# Reshaping an antibody against ribonuclease VapC

The surface of ribonuclease VapC covered by this antibody Fv was built from two helical stretches, their adjoining loops and a little strand. Hydrophobic side chains and exposed backbone lay among charged and polar residues. Structures and outcomes alike were computed, not measured, with each effect on binding judged from a model's assessment of the interface.

Target sequence: MNYLLDTNACIALINGKPPAVRAKLQKATDAGAQVFVSSIALFELWYGVAKSSRREFNKKRLEVFLAGPVHPLPFEDVDAELAGAIRADLESIGKPIGAYALLIAGQAMRNKLTLITANLSELARIKALAWADWGKP

Starting design: VH: EVQLQQSGAELVKPGASVKLSCTASGFTVSNISIHWVKQRPEKGLEWIGRIYASKGSIKYDPKFQDKATITADTSSNTAYLQLSSLTSEDTAVYYCAGFSLDGFLYWGQGTTLTVSS VL: DIQMTQSPASLSASVGETVTITCRASGNLYELVAWYQQKQGKSPQLLVYNADRLEDGVPSRFSGSGSGTQYSLKINSLQPEDFGSYYCQHLDATTYTFGGGTKLEIK

Predicted complex (target, then binder):
């Protein structure tokens, strides 16, 4: 089983809080699983660095995280097709979700990855999406 | 059950080269960075360099750039450290280690290299 | 490059005492600091990451602290199994520098 981290899962790993997220990543790595970071999440992480009052601190920590057992996952045209279909479906039932969460969900579904997220209120609306919350024991 | 298993002790003559191995089990060697660390008798740990094969990245400490060559072979799930032009200063235990998120969590058992006339 | 100075180089203490090992750097480490224990004849083992976080399974008598250029490892109520060498390490994405080490001998 392979995983895709959303932005908040990455932040939890960078900060080491909560420790359950780190423990789950270690367990996944020990089981031989591949763990990916969405390019959409990477955009958000680098935006957070550029915006931060502690730019160098946050830059250095992000760089060490990206040197760890995580692999960037590019957003491709086939991901865009799937994300577009999901967006249209959710809008047709009046339950839209945030744009970046949608793009990351499209990546997870197209690549058959389990999305690691705490954003259950939005992502549970996508029935075909496999997801887990590593912040829970 | 992540394990790093290193090759056995080596006794070599000055001027020769040696290639030490570090075989991973429980994960794919290309999916984490594999680091090499030198420890001379009664000395501390010295970082030599690392390879992150799936990212195509190899880095060395400048002190070792002309001494060490780090490679990986994904088909055998093995990382290698080659040391050239051996001298008595190369006599040491050499460790491989796997970088987790924030530290060297996985360590091989070490390979003792003795360079002696 | 960041230079790391670890002190003391060696230390003798009795069981039950509290000891502190210090790591100083020539530049800011941004709390990207790990501590390792190495028992005689064994591989190093990770104790502390991110300056103050304990690795799973490490006894709570160990604690890490520090910021900027100075970091410490504290061992409360020293036990016989704590004998060995201790190393700090700075993690940069391209370099991974160790301190010189501290040999802890139990009286």
């Amino acid at each position: 089983m392979n995983y895709l981290l959303d932005t908040n899962a990455c932040i939890a790993l960078i900060n080491g809080k909560p420790p359950a997220v780190r423990a789950k990543l270690q367990k996944a790595t020990d089981a031989g699983a591949q763990v990916f970071v969405s390019s959409i999440a990477l955009f958000e992480l680098w935006y957070g660095v550029a915006k931060s009052s502690r730019r160098e601190f946050n830059k250095k920590r992000l760089e060490v995280f990206l040197a760890g057992p995580v692999h960037p996952l590019p957003f491709e045209d086939v991901d865009a097709e799937l994300a577009g279909a999901i967006r249209a479906d959710l809008e047709s039932i009046g339950k839209p979700i945030g744009a970046y969460a949608l793009l990351i969900a499209g990546q997870a579904m197209r690549n058959k990855l389990t999305l690691i997220t705490a954003n259950l209120s939005e992502l549970a609306r996508i029935k075909a999406l496999a997801w887990a919350d590593w912040g829970k024991p | 059950e992540v394990q790093l298993q290193q090759s056995g002790a080596e006794l070599v003559k000055p001027g020769a080269s040696v290639k030490l191995s570090c075989t991973a089990s429980g994960f794919t060697v290309s999916n984490i960075s594999i680091h090499w660390v030198k420890q001379r008798p009664e000395k501390g740990l010295e970082w030599i360099g690392r390879i992150y094969a799936s990212k195509g990245s190899i880095k060395y400490d400048p002190k070792f750039q002309d001494k060490a060559t780090i490679t990986a072979d994904t088909s055998s799930n093995t990382a290698y450290l080659q040391l050239s032009s051996l001298t008595s200063e190369d006599t040491a235990v050499y460790y491989c280690a796997g970088f987790s998120l924030d530290g060297f969590l996985y360590w091989g058992q070490g390979t003792t290299l003795t360079v002696s006339s | 490059d960041i230079q790391m100075t670890q002190s003391p180089a060696s230390l003798s203490a009795s069981v039950g005492e509290t000891v502190t090992i210090t790591c100083r750097a020539s530049g800011n480490l941004y709390e990207l600091v790990a501590w390792y224990q190495q028992k005689q004849g064994k591989s190093p083992q990770l104790l502390v990451y991110n300056a103050d976080r304990l690795e799973d399974g490490v006894p709570s008598r160990f604690s890490g602290s520090g910021s900027g250029t100075q970091y410490s490892l504290k061992i409360n109520s020293l036990q016989p199994e704590d004998f060995g060498s201790y190393y700090c390490q700075h993690l940069d994405a391209t370099t991974y520098t160790f301190g010189g080490g501290t040999k802890l001998e139990i009286k």

Positions are numbered sequentially along each chain, not by an antibody scheme. Each trial added mutations to the working design, the best one so far, and was compared with it.

## Trial 1: heavy-chain S to F at position 100; light-chain L to Y at position 32

The pair ranked about level with the working design and was dropped. Heavy-chain S100 had only grazed the target, whereas F100 lay against target R22, L25, Q26 and P69. Light-chain Y32 kept leucine's partners, target K60, R61 and V64. Losses elsewhere, including heavy-chain L101's contact with target L13, may have offset the added packing.

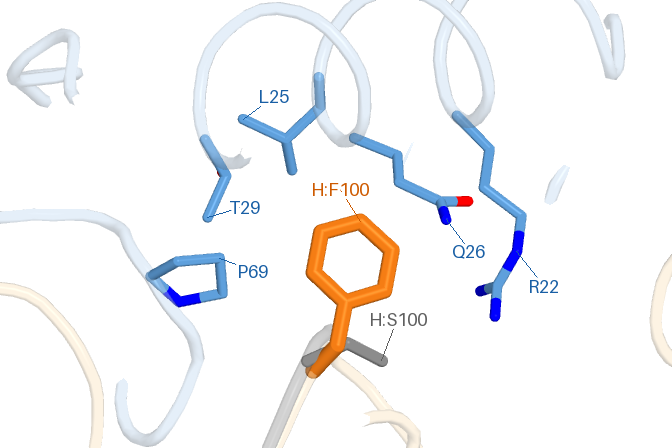
Heavy-chain S to F at position 100, old side chain gray and new orange, with target R22, L25, Q26 and P69 in blue. In every panel, a dashed line is a polar contact in that particular model; the description keeps to bonds found in a majority of the models.

## Trial 2: heavy-chain I to R at position 32 and L to V at position 101

Predicted affinity rose, and both mutations entered the working design. Where heavy-chain I32 had skimmed target T29 and P69, the longer, polar R32 hydrogen-bonded to the first and rested against the second. Heavy-chain V101 held target L25 and F65 but gave up L13. Light-chain N50 also gained a hydrogen bond to the target I14 backbone. The new bonds plausibly helped, though neither mutation was tested alone.

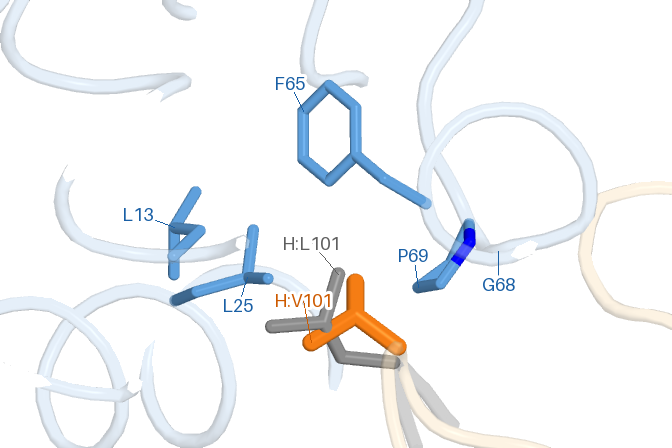
Heavy-chain L to V at position 101, with target L13, L25 and F65.

## Trial 3: heavy-chain S to G at position 54; light-chain R to N at position 53

The ranking hardly moved, so neither mutation was kept. Heavy-chain G54 lost only a faint contact with target H71. Light-chain R53 had placed its positive charge beside target K17, while neutral N53 hydrogen-bonded to the target N15 backbone. That chemistry looked favorable, but the pair brought no net predicted gain.

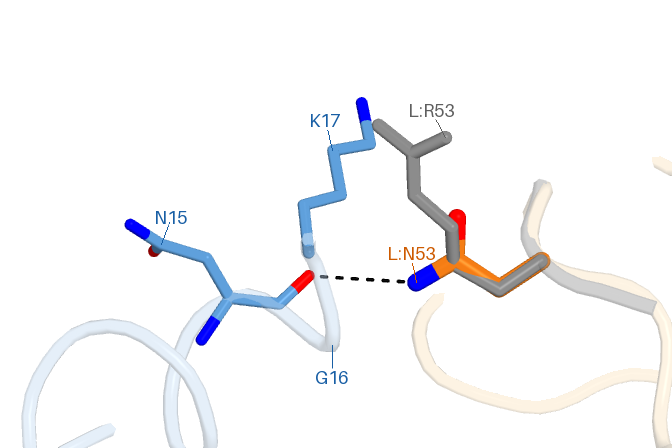
Light-chain R to N at position 53, with target N15, G16 and K17.

## Trial 4: heavy-chain S to G at positions 54 and 100

This variant came out roughly even in the prediction and was set aside. Both serines had been marginal, position 54 near target H71 and position 100 near target R22, G68 and P69. The glycines made no firm contacts either, which may explain why the exchange mattered little.

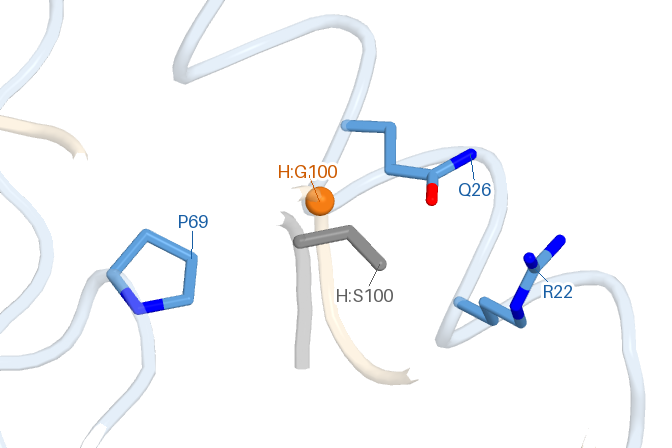
Heavy-chain S to G at position 100, with target R22, Q26 and P69.

## Trial 5: heavy-chain N to D at position 31 and D to M at position 102; light-chain E to D at position 31

The three together ranked better and were carried forward. Heavy-chain D102 had formed a salt bridge with target R22, whereas M102 settled against target I14, V64 and F65. Flexible, nonpolar methionine probably suited that patch, and target R22 still had light-chain E55 as a partner.

Heavy-chain N31 had leaned on target H71. Its replacement hydrogen-bonded to that residue through its own backbone, and also to target Q34. Light-chain position 31 stayed against target F57. The individual contributions remained unresolved.

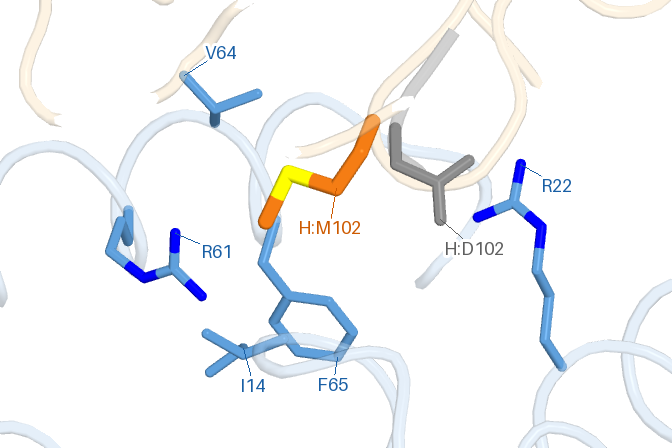
Heavy-chain D to M at position 102, with target I14, R22, V64 and F65.

## Trial 6: heavy-chain G to L at position 26 and L to K at position 105; light-chain E to M at position 55

Predicted affinity fell, and the working design stood. Light-chain M55 still touched target R22 but lacked glutamate's salt bridge to it and hydrogen bond to target Q26. Heavy-chain K105 stayed against target Q26, and heavy-chain L26 gained a backbone hydrogen bond with target G32. Leaving the target's arginine without an acidic partner was a likely cost.

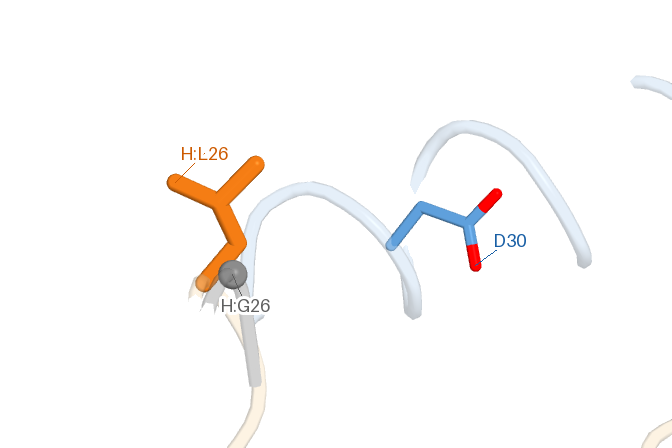
Heavy-chain G to L at position 26, with target D30.

## Trial 7: heavy-chain S to L at position 100; light-chain Y to M at position 30 and A to D at position 93

This set came out behind in the prediction and was discarded. Light-chain A93 had sat against target E63, but D93 made only glancing contact, perhaps because the two acids repelled. Light-chain M30 retained target E56, F57 and K60, though without an aromatic face. Heavy-chain L100 met target Q26 more firmly than serine had, while neighboring V101 lost target L25.

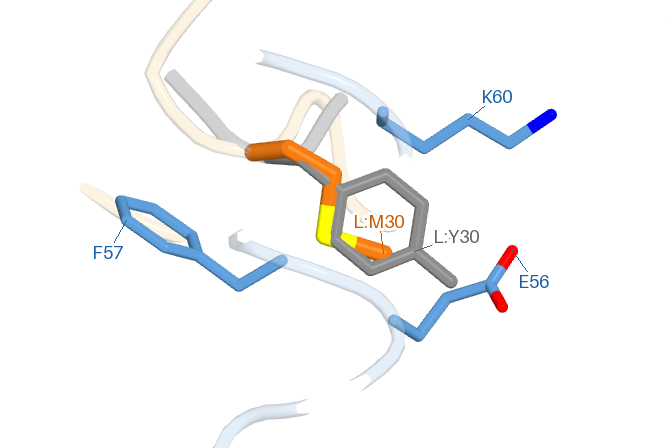
Light-chain Y to M at position 30, with target E56, F57 and K60.

## Trial 8: heavy-chain F to L at position 99; light-chain L to Y at position 91

The design ranked worse, and both mutations were left behind. Heavy-chain F99 had covered target V64, A67 and G68, whereas L99 scarcely reached the last two. Light-chain Y91 touched target V64 just as leucine had. Losing a broad ring over small target residues seemed the likelier cause.

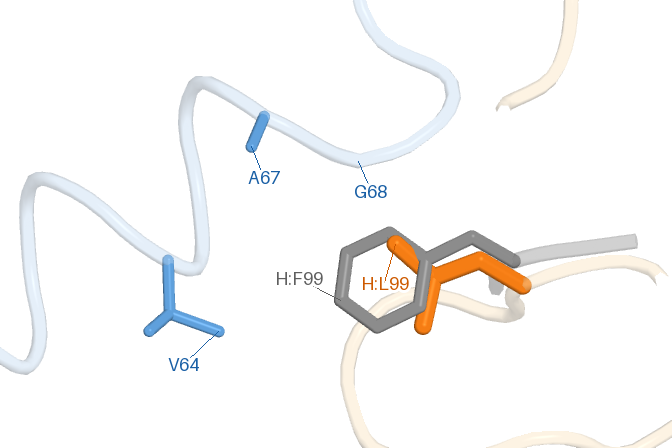
Heavy-chain F to L at position 99, with target V64, A67 and G68.

## Trial 9: heavy-chain S to G at position 100 and G to A at position 103; light-chain R to N at position 53

This combination came out ahead in the prediction and became the working design. Light-chain N53 again replaced a like-charge encounter with target K17 by a hydrogen bond to the target N15 backbone. Heavy-chain position 100 remained marginal, and position 103 had no stable target contact before or after. The glycine and asparagine had each appeared in a level trial, so alanine or the combination may have adjusted the loop's shape. Contacts alone did not explain the gain.

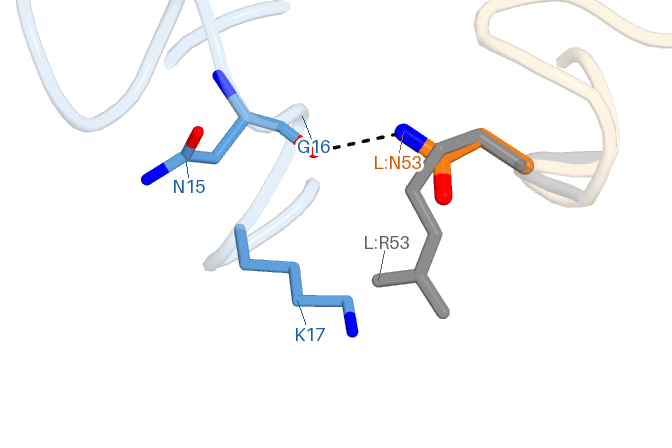
Light-chain R to N at position 53, with target N15, G16 and K17.

## Trial 10: heavy-chain R to I at position 32, S to K at position 54 and F to W at position 99

Predicted affinity fell sharply, and nothing was retained. Heavy-chain I32 could not supply arginine's hydrogen bond to target T29. Heavy-chain W99 kept target V64 and G68 but lost A67, and light-chain L91 came away from target V64, suggesting that the larger ring fitted poorly. Heavy-chain K54 gained packing against target H71 without rescuing the design.

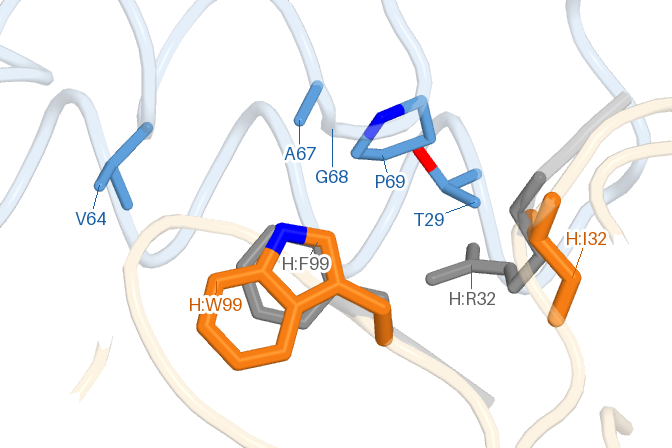
Heavy-chain F to W at position 99 and R to I at position 32, with target T29, V64, A67, G68 and P69.

## Trial 11: heavy-chain Y to N at position 52, G to Y at position 100 and M to T at position 102

The variant ranked far worse and was rejected. Heavy-chain Y52 had covered target A67, G68 and H71 and hydrogen-bonded to the G68 backbone, all of which N52 lost. Heavy-chain T102 reached only target V64, where methionine had also spanned R61 and F65. Heavy-chain Y100 added hydrogen bonds to the backbone of target L25 and Q26, apparently too little to compensate.

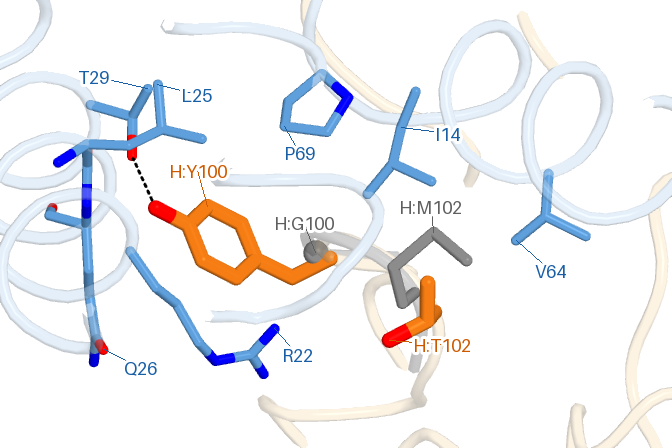
Heavy-chain G to Y at position 100 and M to T at position 102, with target L25, Q26, V64 and P69.

## Trial 12: heavy-chain Y to L at position 106; light-chain Y to I at position 30

The prediction put this pair behind, leaving the working design unchanged. Heavy-chain Y106 had hydrogen-bonded to target D30, but leucine, lacking a hydroxyl, made no lasting contact. Light-chain I30 kept target F57 and K60 while losing E56. Either loss could have contributed.

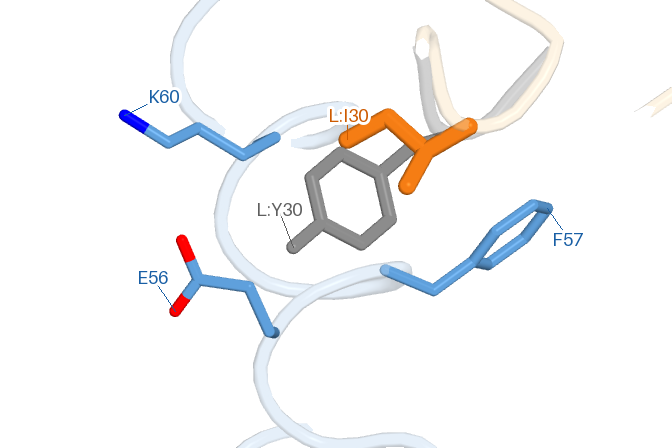
Light-chain Y to I at position 30, with target E56, F57 and K60.

## Trial 13: heavy-chain K to R at position 55; light-chain D to E at position 31

Predicted affinity held about steady, and the mutations were not adopted. Heavy-chain R55 reproduced lysine's hydrogen bonds to the backbone of target L66 and V70, and light-chain E31 remained against target F57. Preserving both charge and contacts probably explained the tolerance.

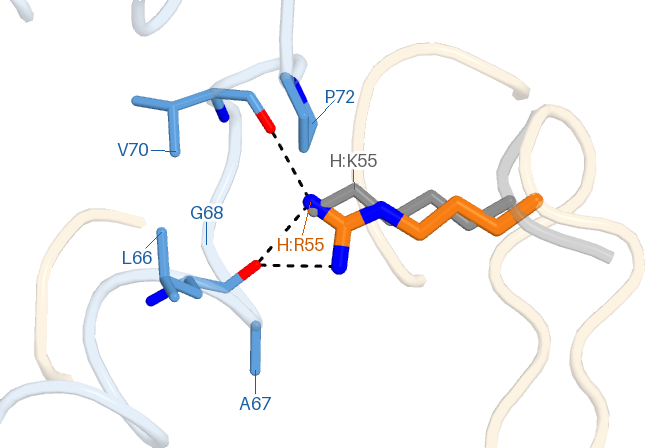
Heavy-chain K to R at position 55, with target L66 and V70.

## Trial 14: heavy-chain F to L at position 99 and M to D at position 102; light-chain D to E at position 31

These mutations came out far behind in the prediction and were dropped. Heavy-chain L99 again gave up the ring's packing. Heavy-chain D102 regained its salt bridge with target R22 but abandoned R61, V64 and F65, while light-chain E31 added a salt bridge with target R61. Since that glutamate had just been tolerated, the lost heavy-chain packing was the likelier cause.

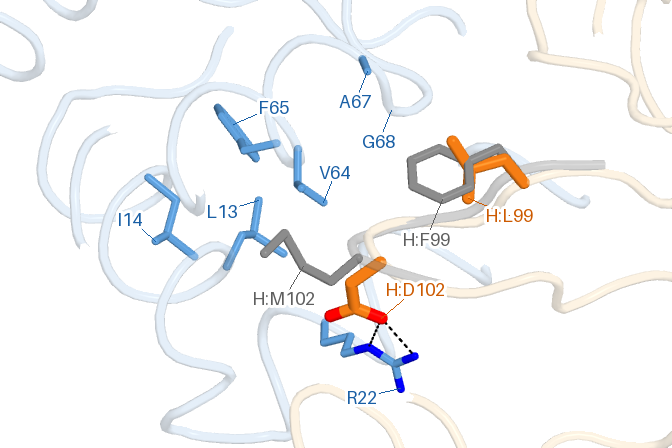
Heavy-chain M to D at position 102 and F to L at position 99, with target R22, V64, F65, A67 and G68.

## The final design

The working design from trial 9 was the overall best, ranking far better than the start, with a confidently predicted interface. It had acquired heavy-chain D31, R32, G100, V101, M102 and A103, plus light-chain D31 and N53.

Final sequence: VH: EVQLQQSGAELVKPGASVKLSCTASGFTVSDRSIHWVKQRPEKGLEWIGRIYASKGSIKYDPKFQDKATITADTSSNTAYLQLSSLTSEDTAVYYCAGFGVMAFLYWGQGTTLTVSS VL: DIQMTQSPASLSASVGETVTITCRASGNLYDLVAWYQQKQGKSPQLLVYNADNLEDGVPSRFSGSGSGTQYSLKINSLQPEDFGSYYCQHLDATTYTFGGGTKLEIK

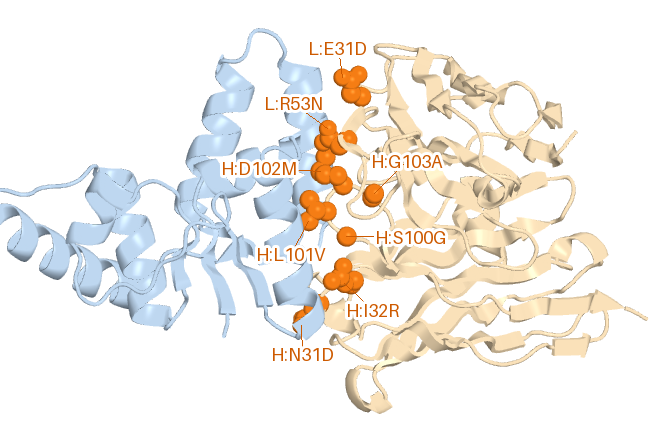
The final complex, target pale blue and binder pale orange, with side chains that differ from the start as orange spheres.

## What this target wants from a binder

The predictions favored a nonpolar center, with heavy-chain F99 over target V64, A67 and G68, heavy-chain V101 against target L13 and L25, and heavy-chain M102 reaching target F65. Tyrosines were preferred at heavy-chain positions 52 and 106 and light-chain position 30.

Around that center, they favored matched polar partners: heavy-chain R32 for target T29, light-chain E55 for target R22, and either K or R at heavy-chain position 55 for exposed target backbone.

Because mutations came in groups, these preferences remain inferences. The predictions argued against L or W at heavy-chain position 99, short polar residues at heavy-chain position 102, and an acid facing target E63. Extra contacts from bulky residues at heavy-chain position 100 never accompanied a gain, and new salt bridges did not make up for lost central packing.